Engineer: The target is a thioredoxin family protein from Bacillales: MENINGLQQYTDLVNGKKPVVLFFSADWCSDCRFIDTFFDGIIEDYEAKFDFYKVNPDSQKEICEKANVMGIPSFVAYQDGRVIAEFISNSGKTKAEIENFLRTAEVKVIS

The starting binder is a nanobody, numbered sequentially rather than by an antibody scheme: DVQLVESGGGLVQAGGSLRLSCAASGFTFGEKYMYWGRQAPGKGREWVSGINTDGGETAYASSVKGRFTISRDNAKNTLYLQMNNLKPEDTALYYCARNTGGSGYRSSPEYWGQGTQVTVSS

How does it sit?

Analyst: Every structure and outcome here is computed, with nothing measured in a lab. The binder's Tyr33 and Tyr35 in CDR1, framework Trp47 and CDR2 Ala59 surround Phe34 on a target helix. Binder Tyr35 and Asn99 hydrogen-bond to target Asp31, and binder Glu110 to target Ser30. CDR2 Glu57 rests against target Thr94, while CDR3 Gly104 and Tyr105 meet target Met70.

Engineer: What do Tyr105Arg, Arg106Tyr and Glu110Leu do in the binder's CDR3?

Analyst: Predicted binding is greatly reduced, and no reliable pose emerges. Tyr105 originally lies against target Pro57, Cys64 and Met70, while Arg106 has no stable partner. Leucine cannot reproduce Glu110's hydrogen bonds to target Ser30, which is one possible cause.

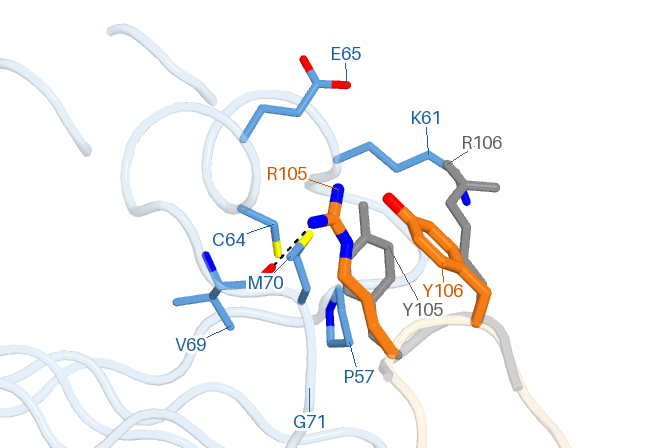
Tyr105Arg and Arg106Tyr near target Pro57, Cys64 and Met70, with old side chains gray, new ones orange and target residues blue. Only one of the repeated predictions is pictured each time, with dashes for its possible hydrogen bonds; the discussion ignores those that don't recur across predictions.

Engineer: And Tyr33Gln, Tyr35Lys and Arg106Asp, again on the starting design?

Analyst: This step sharply reduces predicted binding, leaving the binder's placement uncertain. Two rings beside target Phe34 give way to flexible polar chains, which probably cover it poorly, though no substitution is isolated.

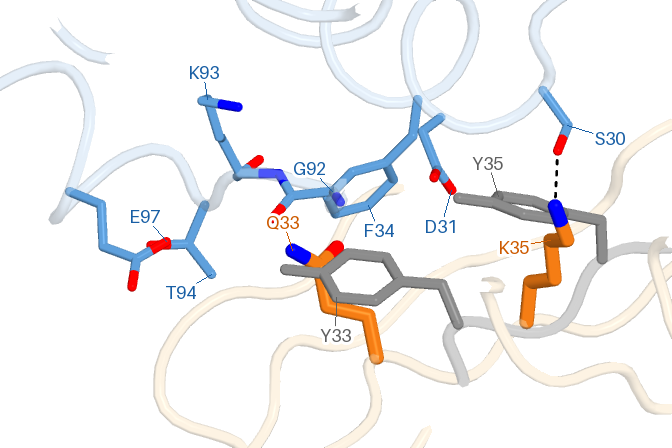
Tyr33Gln and Tyr35Lys near target Ser30, Asp31 and Phe34.

Engineer: What about Glu57Asn, Arg106Gln and Glu110Asn?

Analyst: Predicted binding is much reduced, without a dependable pose. Asparagine is shorter than glutamate and uncharged, so it may fail to maintain the contacts with target Thr94 and Ser30.

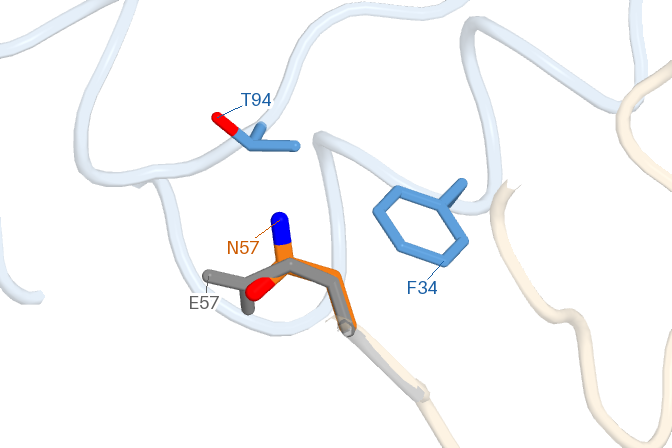
Glu57Asn, overlaid on the earlier pose, near target Phe34 and Thr94.

Engineer: How do Ser103Gly, Tyr105Arg and Pro109Ile fare?

Analyst: They improve predicted binding and become the running best. Gly103 brushes more of the target around Met70, Arg105 trades tyrosine's packing for glancing contact with target Lys61 and Glu65, and position 109 still has no steady partner. Binder Trp47 gains a hydrogen bond to the target's Ser30 backbone. CDR3 may settle more comfortably, but these contacts single out no substitution.

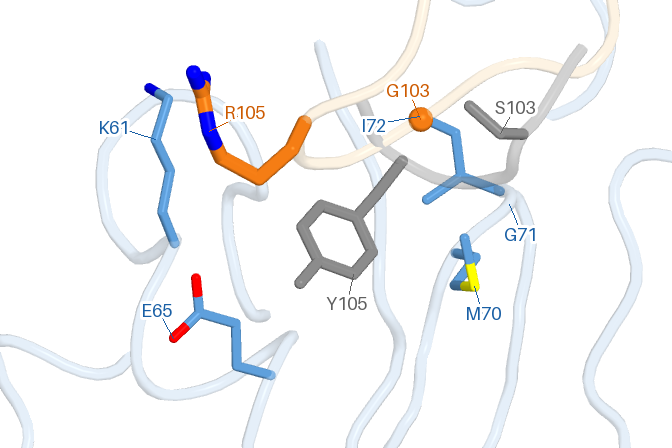
Tyr105Arg and Ser103Gly near target Lys61, Glu65 and Met70, with the old binder overlaid on the new pose.

Engineer: On that design, what follows from Asn99Asp, Ser108Asp and Glu110Leu?

Analyst: A large reduction in predicted binding, with no trustworthy pose. In the running best, Asn99 bonds to target Asp31, Ser108 touches target Trp28, and Glu110 engages target Trp28 and Ser30. Aspartate at 99 could repel its acidic neighbour, and leucine again removes hydrogen-bond acceptors.

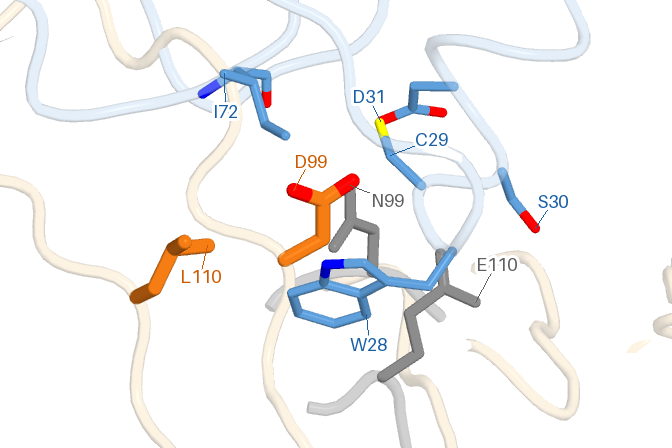
Asn99Asp and Glu110Leu near target Trp28, Ser30 and Asp31.

Engineer: Suppose the step is Asn52Ser, Glu57Asp and Glu110Ala.

Analyst: Predicted binding is strongly reduced. Ser52 loses a faint contact with target Thr94, which Asp57 still reaches. Ala110 gives up both the packing and the hydrogen bonds around target Trp28 and Ser30, making it the likeliest cause, though an unproven one.

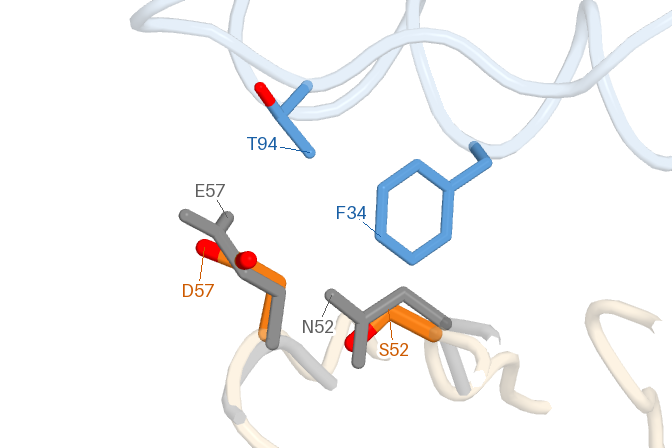
Glu57Asp and Asn52Ser near target Phe34 and Thr94.

Engineer: What of Tyr33Phe, Ile51Asn and Glu57His?

Analyst: Predicted binding is essentially unchanged, so none is kept. Phe33 adds target Thr94, position 51 still grazes target Phe34, and His57 spreads across target Phe34, Phe38, Thr94 and Lys95. Binder Gly101 also gains a backbone hydrogen bond with target Ile72. The extra contacts bring no net benefit, perhaps because replacing the hydrophobic Ile51 carries a cost.

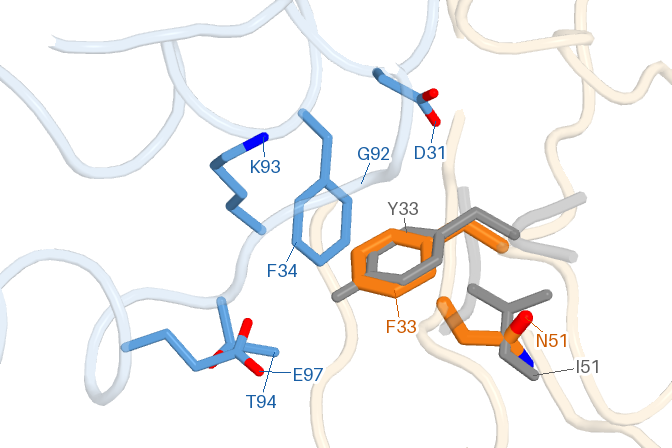
Tyr33Phe and Ile51Asn near target Phe34, Gly92 and Thr94.

Engineer: And Glu57Ser alone?

Analyst: It greatly reduces predicted binding, and the pose becomes uncertain. Glutamate, aspartate and histidine here all reach target Thr94, so serine may simply be too small.

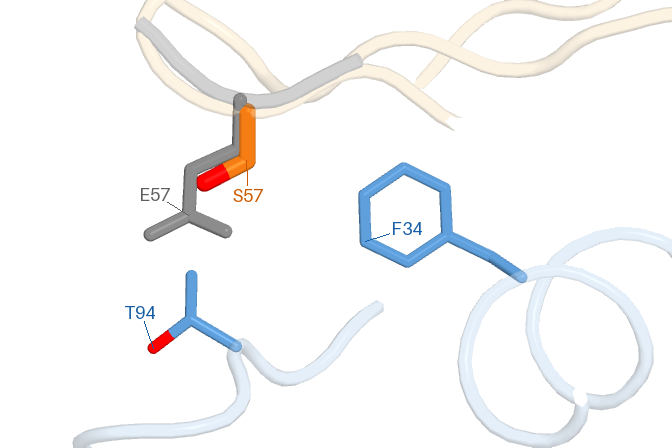
Glu57Ser, overlaid on the earlier pose, near target Phe34 and Thr94.

Engineer: What happens with Tyr33Asp, Gly103His and Glu110Leu?

Analyst: Predicted binding is heavily reduced, with no settled placement. A charge replaces the ring against target Phe34, histidine adds bulk near target Met70, and leucine cannot bond to target Ser30 as glutamate does. Any of these could contribute.

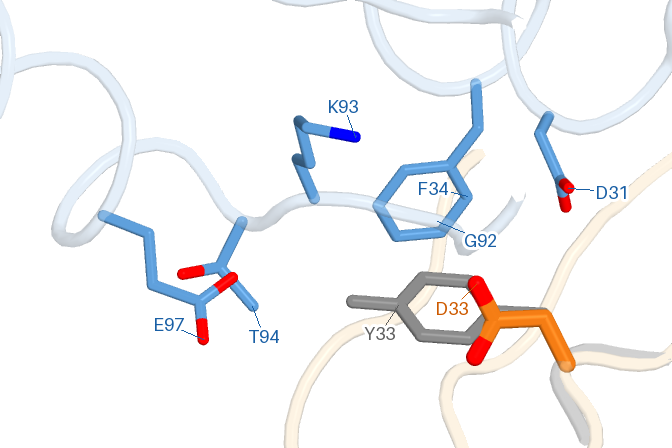
Tyr33Asp, overlaid on the earlier pose, near target Asp31, Phe34 and Glu97.

Engineer: How about Tyr33Ile, Gly104Thr and Ser108Glu?

Analyst: Again predicted binding is far reduced, and no pose is convincing. Isoleucine may lack the flat surface that suits target Phe34 and Gly92. Threonine could also constrain CDR3 near target Pro57, and glutamate brings a charge beside target Trp28.

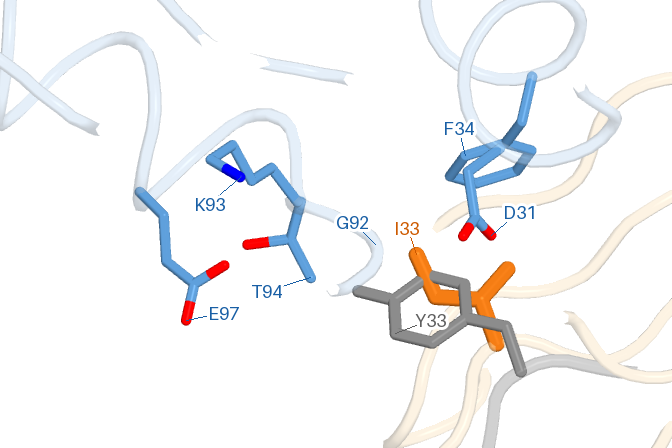
Tyr33Ile near target Phe34, Gly92 and Lys93.

Engineer: What does Tyr33Phe do by itself?

Analyst: Predicted binding is improved, and the substitution joins the running best. The ring keeps target Phe34, Gly92 and Lys93 and adds Thr94. Only the hydroxyl is removed, suggesting that a plain aromatic ring fits better between the target's helix and loop.

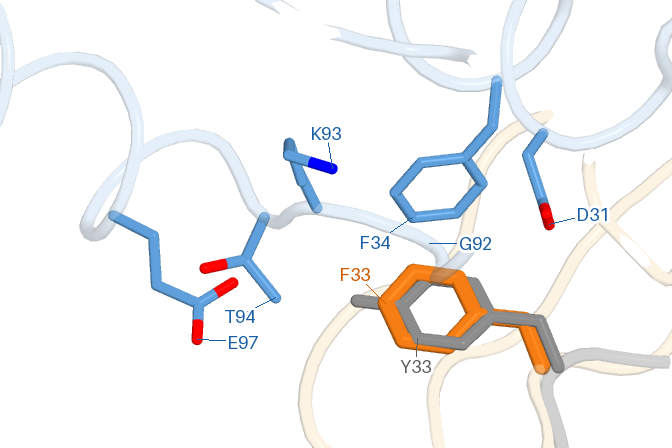
Tyr33Phe near target Phe34, Gly92, Lys93 and Thr94.

Engineer: From there, what about Gly103Ser, Ser108Gln and Ile109Gly?

Analyst: This step improves predicted binding, and all three carry forward. Gln108 retains contact with target Trp28 and reaches target Ile72, hydrogen-bonding to its backbone, plausibly thanks to its greater length. Ser103 has no stable contact, and Gly109 skims target Trp28. Binder Asn99 loses packing against target Asp31 but gains a bond to the target's Asn90 backbone.

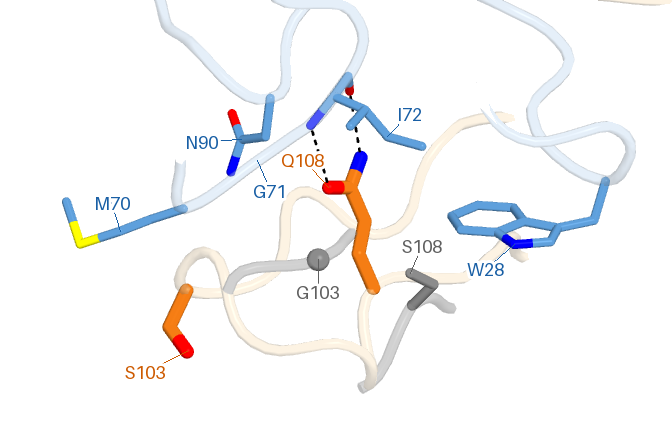
Ser108Gln and Gly103Ser near target Trp28, Met70 and Ile72.

Engineer: And Phe33Leu, Gly102Ser and Arg106Tyr?

Analyst: Predicted binding is greatly reduced. Leu33 holds target Phe34 and Gly92 but loses Lys93 and Thr94. Ser102 preserves the backbone bond to target Asn90, and Tyr106 only brushes target Lys61. Binder Trp47 also loses its bond to target Ser30. The missing ring is a plausible cause, but it is not isolated.

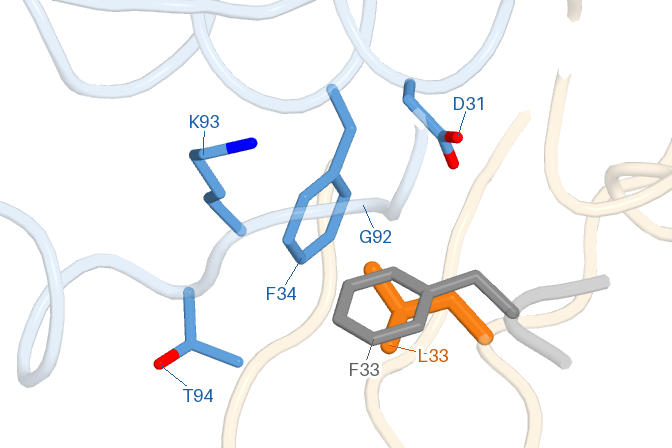
Phe33Leu near target Phe34, Gly92, Lys93 and Thr94.

Engineer: What does Gln108Ser do alone?

Analyst: It reduces predicted binding, so glutamine stays. Serine loses target Ile72 and scarcely meets target Trp28, and binder Glu110 stops packing against that tryptophan. This supports a contribution from Gln108 itself.

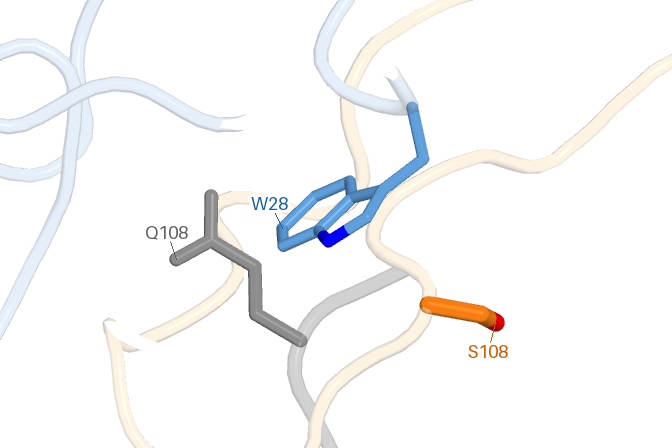
Gln108Ser near target Trp28, with the old binder overlaid on the new pose.

Engineer: How does Asn52Asp fare in CDR2?

Analyst: Predicted binding is about unchanged, and asparagine stays. Asp52 sits more firmly on target Thr94, and binder Glu57 gains contacts with target Lys95 and Ala96. Binder Gly102 loses its bond to target Asn90, however, so the changes may cancel.

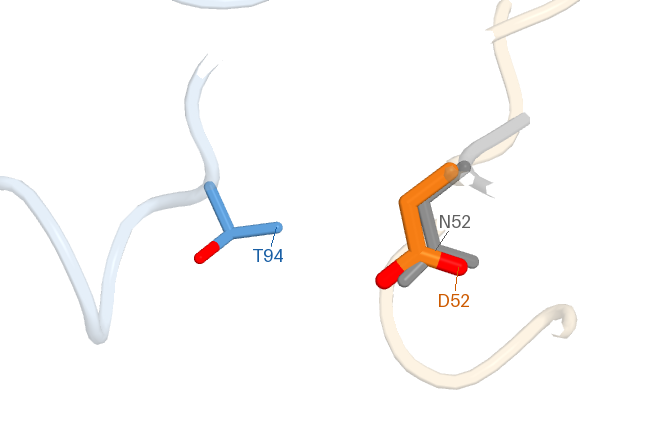
Asn52Asp near target Thr94.

Engineer: And Gly50Ala, also in CDR2?

Analyst: Predicted binding is sharply reduced. Alanine presses against target Phe34, which glycine only grazes, while binder Tyr35 and Trp47 both lose their packing against it. Trp47's bond to target Ser30 goes too. One added methyl group appears to crowd out two large rings.

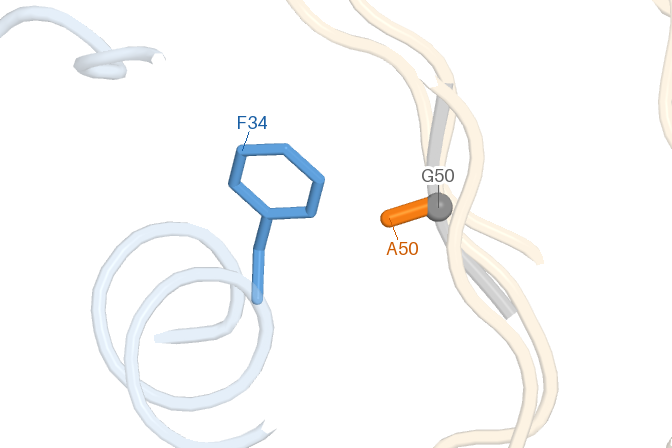
Gly50Ala near target Phe34.

Engineer: Which design is best overall?

Analyst: The one carrying Tyr33Phe, Tyr105Arg, Ser108Gln and Pro109Gly relative to the start. Its predicted binding is greatly improved, and its interface is modelled with confidence. Its sequence is: DVQLVESGGGLVQAGGSLRLSCAASGFTFGEKFMYWGRQAPGKGREWVSGINTDGGETAYASSVKGRFTISRDNAKNTLYLQMNNLKPEDTALYYCARNTGGSGRRSQGEYWGQGTQVTVSS

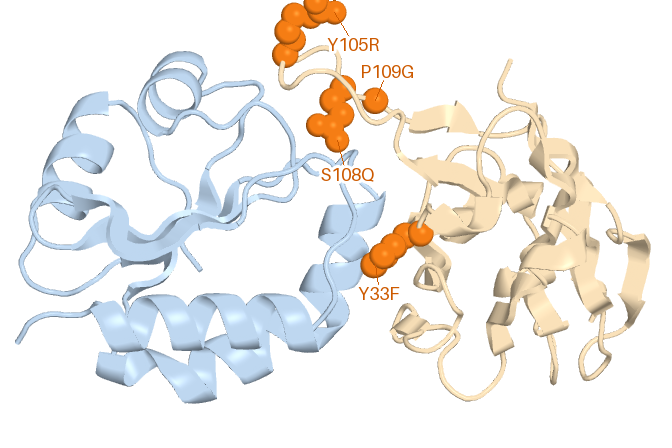
The final complex, with the target pale blue, the binder pale orange and side chains that differ from the start as orange spheres.

Engineer: What does this target want from a binder?

Analyst: The predictions favor aromatic packing around target Phe34 from binder Phe33, Tyr35 and Trp47, with Ala59 alongside and Gly50 leaving room. Around that core they favor polar side chains with enough reach: binder Glu57 to target Thr94, binder Asn99 to target Asp31, binder Gln108 to target Trp28 and Ile72, and binder Glu110 to target Ser30. The backbone of binder Gly101 and Gly102 bonds to target Asn90.

They disfavor even a methyl group at binder position 50, and serine at 57 or 108. Every variant lacking the ring at 33 or the glutamate at 110 also fares much worse, though always alongside other substitutions, so the predictions favor keeping both.